The target is a pentapeptide repeat protein from Planococcaceae, with eight copies of the repeat. The site runs across a row of strands and their neighboring loops, where small hydrophobic patches lie among acidic and basic side chains.

Target sequence: MKKSKRAEPLISESLDVKTFQEALDDYYLADCKISQETIAYEAGEAMHVDKVIFENVNFLEVQWPRSEFIDVQFINCDLSNADFSRSVFHRAEFHNSKLVGTNFAEAGIRHTLFKDCVLNYAVFGFSLCNTSRFESSLMRYADFYEAELKQTEFTGCDLNEVNFVETSLNGVDLSSNSFENIQVTIEKLAGCKVSEPQALAFARQLGLEIG

Starting nanobody sequence: EVQLLESGGGLVQPGGSLRLSCAASGFTSDFYFDSWVRQAPGKGPEWVSGIYSFIGLTYYADSVQGRFTISRDNSKNTLYLQMNSLRAEDTAVYYCARADGFNPYRAGRGGEFDSRGQGTLVTVSS

Predicted structure:
């Protein structure tokens, strides 16, 4: 199966630095860098974020469901417990960011990178992850219940206790990741690549005794 | 390559309702943004409404907000526009259009679409 290359955010290298209040225009943020602040904004409507870099920003448990994030970078941000359910991420990147308990349920995530992040307890239930990557991230207890993973890679992640129930792992390579236990649907493991220790871990979960 | 075919246009009285359909065939991407665009006689195209294919997130132009509802039926690969409380200024040829991957009507991006249908005429007249 031919793999598509992940597209990177299309953001100018020379962006004006603005505060969130200065940049916000009727639920739109565009063409700016927002740095070193706490955002506690309750939008009430869908947010539309286009060609924006957030750097060192604390998104204080924002409730931004059904929002759009296109050509956006989050660098060294705290997005813990933020609600992005039913949102669109297209060509987005999260670097060195805390996403503990962040809600991506039912989201469309395409051409998106999570690198060096803490995604423990993050929720991706019923989401579509297409042409996306999770790299070098802590993902313990993250929830991918009934997610759709297309051309989506996990590399060097801690996947212990991740929930992949009802999620097809066909074409997913787990071999560079670590876990003692992940929750899966056996019938949906066909085509998943694992290391030998991981294969033994699955066997033990199924109750086999290895001698 | 996707092909789009509109239907459901016609003559209706002010205050009436119509439901437009757009059947899609051919190549189907996993993630796209479908829109209704209209063009009144002697005017340029006006974007009316749009919807993301997977998550169902919808958008409306101010001129139709609260009167029109966009939806889709994934099993039939068909886009709908329910038009209520129709006004004379809604008279136009209505097209469906598809953009790959994102909403082209966001600020700063313009309105280009990858595919467009031939249109269906809606006439609102006493």
């Amino acid at each position: 199966m031919k793999k598509s290359k992940r597209a990177e955010p299309l953001i100018s290298e020379s962006l004006d630095v603005k505060t969130f209040q200065e940049a916000l225009d009727d639920y739109y943020l565009a063409d700016c860098k927002i740095s070193q602040e706490t955002i506690a904004y309750e939008a009430g409507e869908a947010m539309h974020v286009d060609k924006v870099i957030f750097e060192n920003v604390n998104f204080l448990e924002v409730q931004w469901p059904r929002s759009e994030f296109i050509d956006v970078q989050f660098i060294n941000c705290d997005l813990s417990n933020a609600d992005f359910s039913r949102s669109v991420f297209h060509r987005a990147e999260f670097h060195n960011s805390k996403l503990v308990g962040t809600n991506f349920a039912e989201a469309g995530i395409r051409h998106t990178l999570f690198k060096d992040c803490v995604l423990n307890y993050a929720v991706f239930g019923f989401s579509l992850c297409n042409t996306s990557r999770f790299e070098s991230s802590l993902m313990r207890y993250a929830d991918f219940y009934e997610a759709e993973l297309k051309q989506t890679e996990f590399t060097g992640c801690d996947l212990n206790e991740v929930n992949f129930v009802e999620t097809s792992l066909n074409g997913v390579d787990l071999s560079s990741n670590s876990f003692e236990n992940i929750q899966v649907t056996i019938e949906k493991l066909a085509g998943c690549k694992v290391s030998e220790p991981q294969a033994l871990a699955f066997a033990r979960q199924l109750g086999l005794e290895i001698g | 390559e996707v092909q789009l075919l509109e239907s459901g246009g016609g003559l209706v009285q002010p205050g009436g309702s119509l439901r437009l359909s757009c059947a899609a065939s051919g190549f189907t991407s996993d993630f796209y943004f479908d829109s209704w665009v209209r063009q009144a006689p002697g005017k340029g195209p006006e974007w009316v409404s749009g919807i993301y294919s997977f998550i169902g997130l919808t958008y409306y132009a101010d001129s139709v907000q609260g009167r029109f509802t966009i939806s889709r039926d994934n099993s039939k690969n068909t886009l709908y526009l329910q038009m209520n409380s129709l006004r004379a200024e809604d008279t136009a040829v209505y097209y469906c259009a598809r953009a790959d991957g994102f909403n082209p009507y966001r600020a700063g991006r313009g309105g280009e679409f990858d595919s467009r249908g031939q249109g269906t005429l809606v006439t609102v007249s006493s």

Residues are numbered sequentially along each chain, not by an antibody scheme. All structures and binding changes here come from a model's predictions, not from measurements. Each design is compared with its parent, the best sequence up to that point.

The first design combines I55P in the binder's CDR2 loop with P104S in CDR3. Ile55 only grazes the target around Arg86, Val88 and Glu106, and Pro104 has no steady contact. Predicted binding is stronger, and both mutations carry forward. Pro55 rests against target Arg86 and Val88, its neighbor Phe54 gains contact with target Glu106 and Ala107, and Ser104 skims the surface. Proline may hold CDR2 in a useful shape, though either mutation could be responsible.

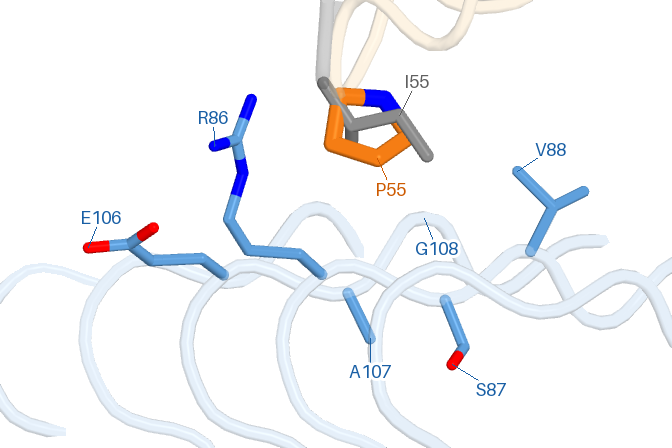
I55P near target Arg86, Val88 and Glu106, with the old side chain gray, the new one orange and target residues blue. Only one of the repeated predictions is pictured each time, with dashes for its possible hydrogen bonds; only those that persist from model to model count as bonds in the text.

G101D adds an acid to CDR3, where glycine brushes target Ile70, His90 and Arg91. Predicted binding becomes much stronger, making this the new parent. Asp101 forms a salt bridge with target Arg91, and pairing with that positive charge probably explains the gain.

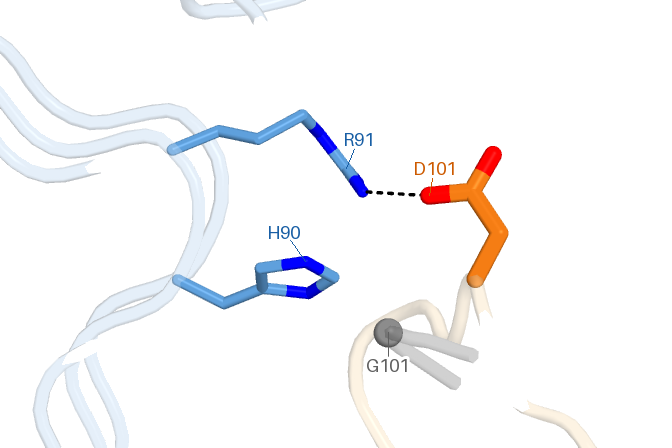
G101D beside target His90 and Arg91.

Next come Y52W, F102L and A107G. In CDR2, Tyr52 hydrogen-bonds to target Glu68 and leans on Val88. In CDR3, Phe102 lies against target Ile70, Val88 and His90, while Ala107 grazes Tyr28 and Asp50. The combination weakens predicted binding. Trp52 keeps the hydrogen bond and Gly107 touches little, but Leu102 loses target Ile70 and Val88, and binder Asp101 loses its salt bridge. Those CDR3 losses may outweigh the tryptophan's added packing.

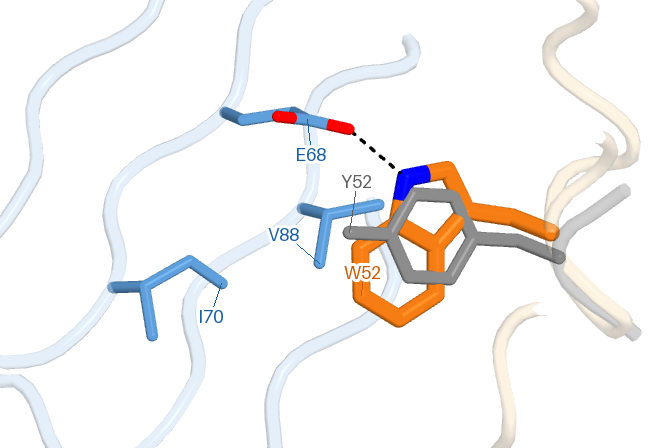
Y52W with target Glu68, Ile70 and Val88.

G56D and G108R replace glycines in CDR2 and CDR3, neither in steady contact with the target. Predicted binding is weaker. Arg108 hydrogen-bonds to target Tyr28, but binder Arg106 loses its contact with that ring, and Asp56 finds no partner. The loops may also need the backbone freedom that glycine allows.

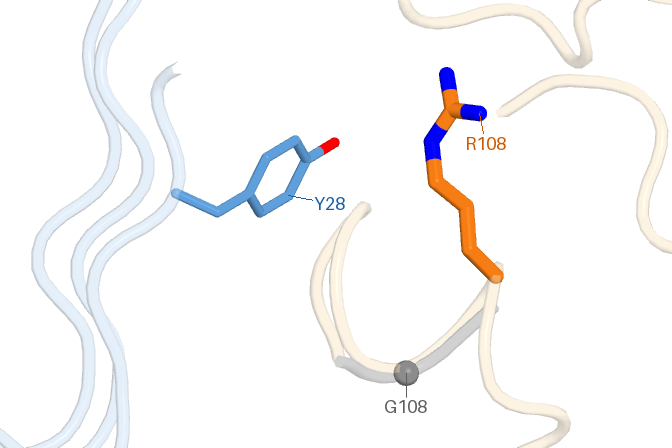
G108R near target Tyr28, with the old binder laid onto the new pose.

Another design joins L57D in CDR2 with D101Y and N103Y in CDR3. Leu57 sits against target Arg66, while Asp101 and Asn103 both engage target Arg91. The model predicts much weaker binding. Asp57 makes salt bridges with target Arg66 and Arg86, and Tyr101 meets His90, but neither new tyrosine holds Arg91. New charge pairs apparently do not make up for what is lost.

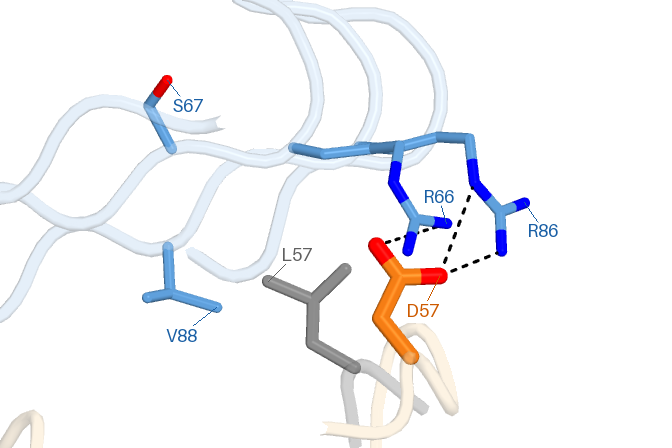
L57D among target Arg66, Ser67, Arg86 and Val88.

F102W enlarges the binder ring that touches target Ile70, Val88 and His90, at a position whose backbone hydrogen-bonds to His90 and Arg91. Predicted binding is far weaker. Trp102 makes only glancing contact and the backbone bonds disappear, suggesting that the larger ring keeps this part of CDR3 from seating.

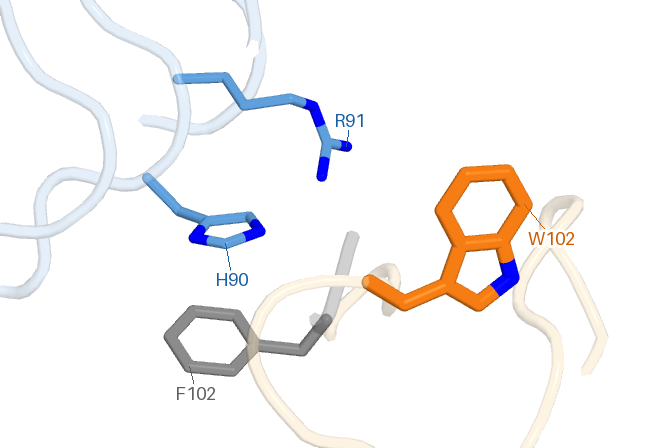
F102W beside target His90 and Arg91, with the old binder laid onto the new pose.

Y52N changes the tyrosine that spans target Glu68 and Val88, and F113Y alters a CDR3 residue with no steady target contact. Together they leave predicted binding much weaker. Asn52 loses the bond to Glu68 and scarcely reaches Val88, while Tyr113 stays off the interface. The shortened side chain at 52 is the likelier cause.

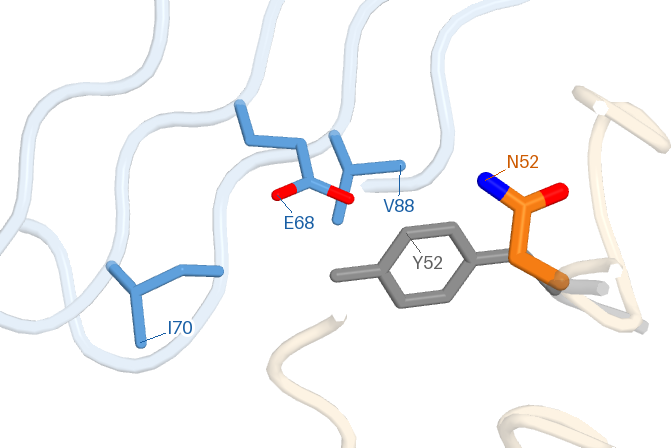
Y52N with target Glu68, Ile70 and Val88.

Y59T, N103Y and A107R arrive together. Tyr59 in CDR2 rests on target His48, Asn103 hydrogen-bonds to target Arg91, and Ala107 lightly touches target Tyr28 and Asp50. Predicted binding is much stronger, and all three pass into the new parent. Arg107 forms a salt bridge with target Asp25 and lies against Tyr28. Thr59 keeps the His48 contact, Tyr103 touches little, and binder Leu57 now also reaches target Ser67 and Glu68. The new charge pair is a plausible contributor, but no design tests it alone.

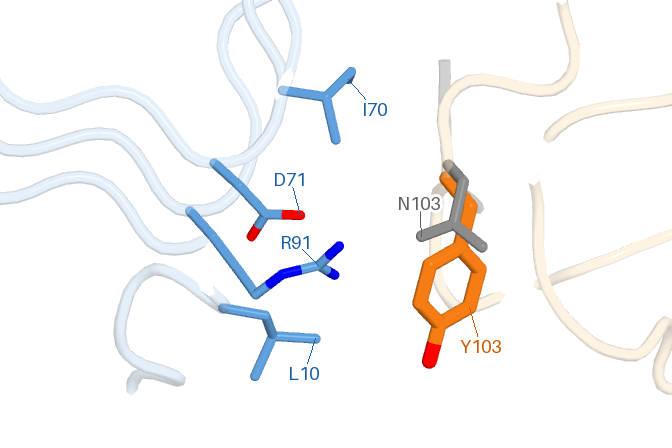
N103Y near target Leu10, Ile70, Asp71 and Arg91.

L57K puts a positive charge where leucine contacts target Arg66, Ser67, Glu68 and Val88. Predicted binding is far weaker, and the model cannot place the binder with confidence. Repulsion from target Arg66 and Arg86 is one possible reason, and lost hydrophobic packing is another.

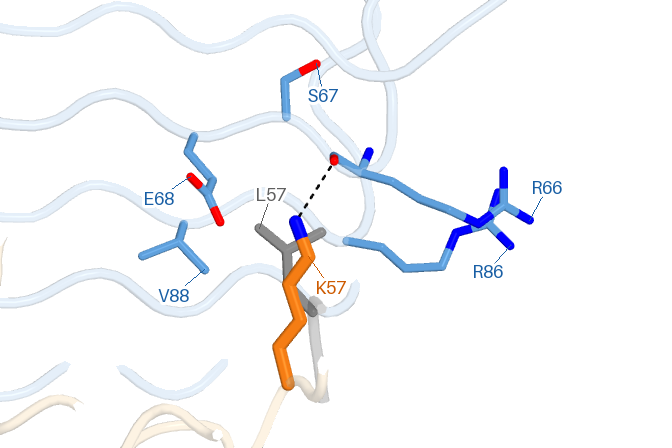
L57K with target Arg66, Ser67, Glu68, Arg86 and Val88.

D101W, F102L and R107V all fall in CDR3. The parent's Asp101 and Phe102 hold target His90 and Arg91, and its Arg107 pairs with target Asp25. Much weaker predicted binding follows. There is no reliable pose to inspect, but removing the charged partners of both Arg91 and Asp25 is probably costly.

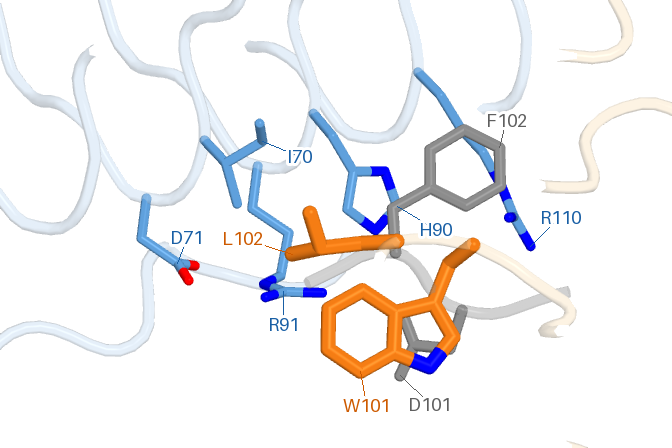
F102L and D101W near target Ile70, His90, Arg91 and Arg110.

D100T changes a CDR3 residue whose backbone hydrogen-bonds to target Arg110. Predicted binding is about the same, so the parent stays. Thr100 makes the same bond, as might be expected of a contact that does not use the side chain.

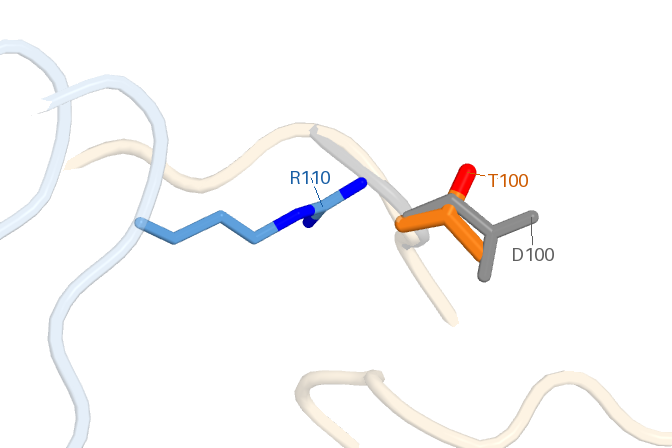
D100T beside target Arg110.

In CDR1, F31M replaces a ring lying over target Gly108, Arg110 and Leu128, with a backbone hydrogen bond to Arg110. Predicted binding hardly moves, and the mutation is not kept. Met31 loses that bond but covers the same residues, so a flexible hydrophobic chain seems an adequate stand-in.

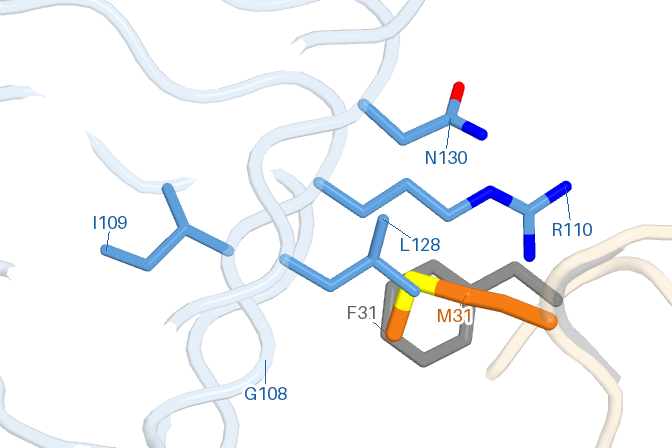
F31M among target Gly108, Arg110, Leu128 and Asn130.

D100L puts a hydrophobic side chain on the residue whose backbone bonds to target Arg110. Predicted binding is essentially unchanged, and the parent remains. Leu100 preserves the bond. Although Asp100 forms a salt bridge with Arg110 in the starting design, its charge appears dispensable in this parent.

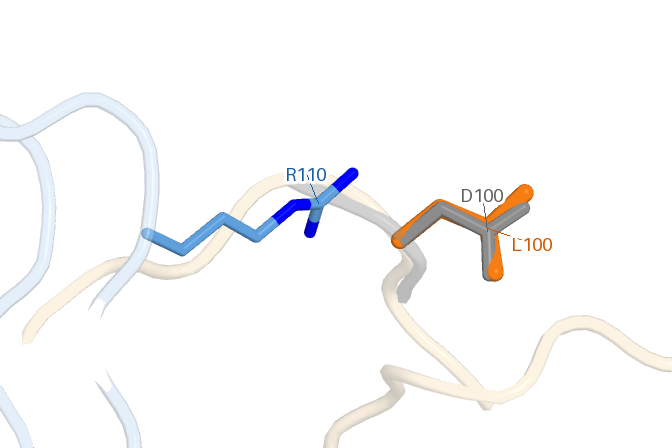
D100L beside target Arg110.

The next design carries Y52R, D100M and R106N. Tyr52 contacts target Glu68 and Val88, Asp100 bonds to target Arg110, and Arg106 in CDR3 lies along target Tyr28 and His48. Binding is predicted to be much weaker, with no trustworthy pose. Since position 100 accepts other side chains, suspicion falls on the changes at 52 and 106.

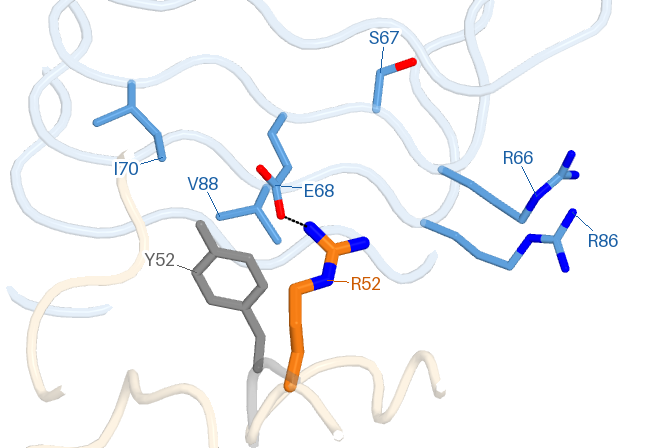
Y52R near target Arg66, Glu68, Ile70 and Val88.

Y52L and P55R alter two CDR2 residues that share target Val88, with Tyr52 also reaching Glu68 and Pro55 reaching Arg86. Predicted binding weakens sharply, and the binder's placement is uncertain. A leucine side chain cannot hydrogen-bond to Glu68, and arginine may be repelled by Arg86, so either could be at fault.

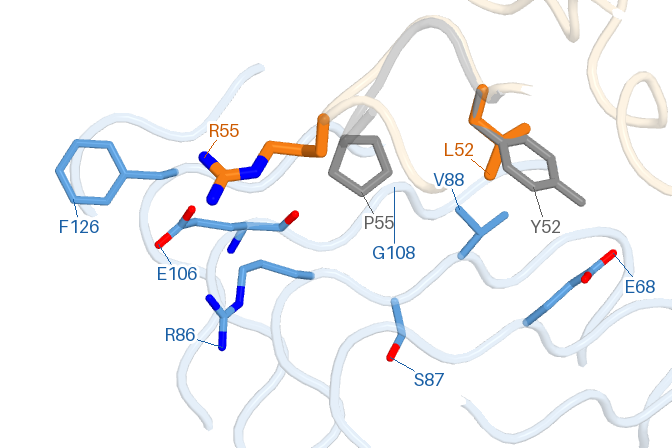
P55R and Y52L near target Glu68, Arg86 and Val88, with the variant laid onto the parent's pose.

L57Q and F102A change the leucine on the target's Arg66 to Glu68 stretch and the phenylalanine on target His90. The result is far weaker predicted binding. Gln57 hydrogen-bonds to the backbone of Arg66 but gives up the leucine's wider contacts. Ala102 loses His90 and Arg91 and merely brushes target Arg110. The ring may be what positions the binder's backbone for hydrogen bonding there.

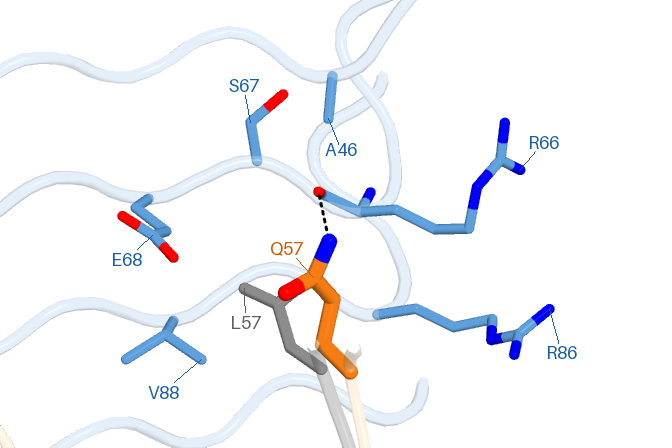
L57Q among target Arg66, Ser67, Glu68 and Val88.

Y52V, on its own, swaps the tyrosine on target Glu68 and Val88 for a small branched residue. Predicted binding is much weaker. Val52 still touches Val88 but offers Glu68 no hydrogen bond, which suggests that hydrophobic contact alone is not enough here.

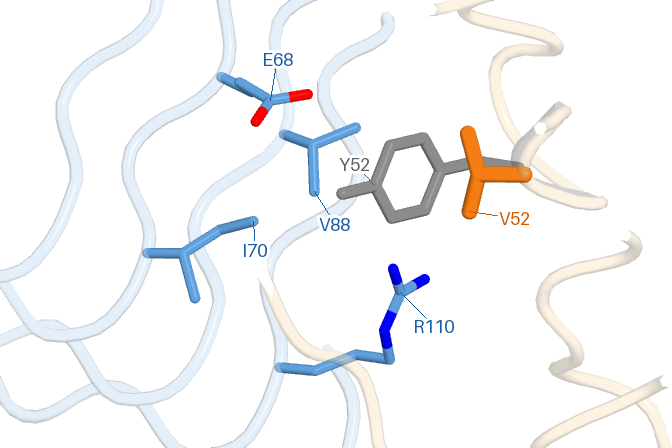
Y52V with target Glu68, Ile70, Val88 and Arg110.

F54I, T59R and Y103R span CDR2 and CDR3. Phe54 covers target Glu106 through Gly108 along with Ser127 and Leu128, Thr59 touches target His48, and Tyr103 grazes target Leu10, Ile70 and Arg91. Predicted binding comes out far weaker. Arg59 gains a salt bridge with target Glu68, but Ile54 keeps only Leu128, and Arg103 sits near the like charge of Arg91. Lost aromatic coverage and repulsion could both contribute.

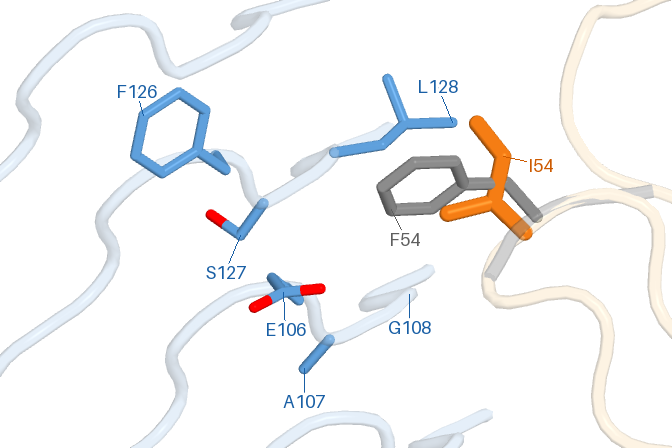
F54I near target Glu106, Ala107, Gly108, Ser127 and Leu128.

The best design of the series carries I55P, Y59T, G101D, N103Y, P104S and A107R. Its predicted binding is much stronger than the starting nanobody's, and its interface is modelled with confidence.

Final sequence: EVQLLESGGGLVQPGGSLRLSCAASGFTSDFYFDSWVRQAPGKGPEWVSGIYSFPGLTTYADSVQGRFTISRDNSKNTLYLQMNSLRAEDTAVYYCARADDFYSYRRGRGGEFDSRGQGTLVTVSS

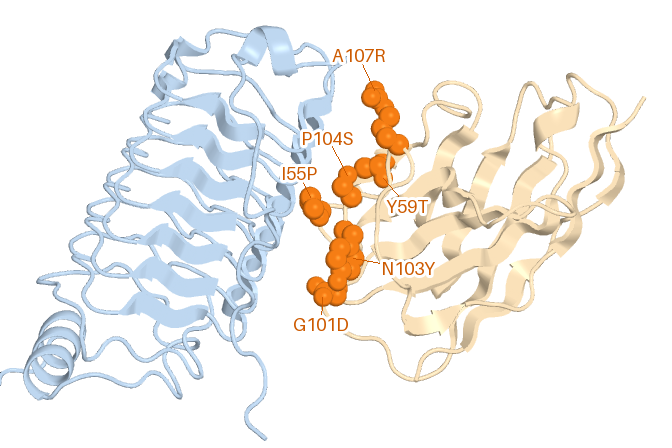
The whole final complex, with the target pale blue, the binder pale orange and side chains that differ from the start as orange spheres.

Against this target, the predictions favor close packing from CDR1 and CDR2 together with matched charges from CDR3. In CDR2, that means a tyrosine at 52 to reach both target Glu68 and Val88, a broad ring at 54 over the patch from Ala107 to Leu128, and nonpolar residues such as Pro55 and Leu57 around target Val88. In CDR1, either phenylalanine or methionine serves at 31, next to Asp30, which pairs with target Lys150.

In CDR3, the clearest preferences are an acid at 101 facing target Arg91 and a phenylalanine at 102 against target His90. Binder arginines at 106, 107 and 109 gather around target Tyr28, with 107 and 109 pairing with the target's acidic patch of Asp25, Asp31 and Asp50. Binder position 100 works through its backbone and tolerates change.

The predictions argue against shortening binder residue 52, changing the size of 102, or putting lysine at 57. They also caution against trading established contacts for a new salt bridge or hydrogen bond, since several designs gain one and still have weaker predicted binding.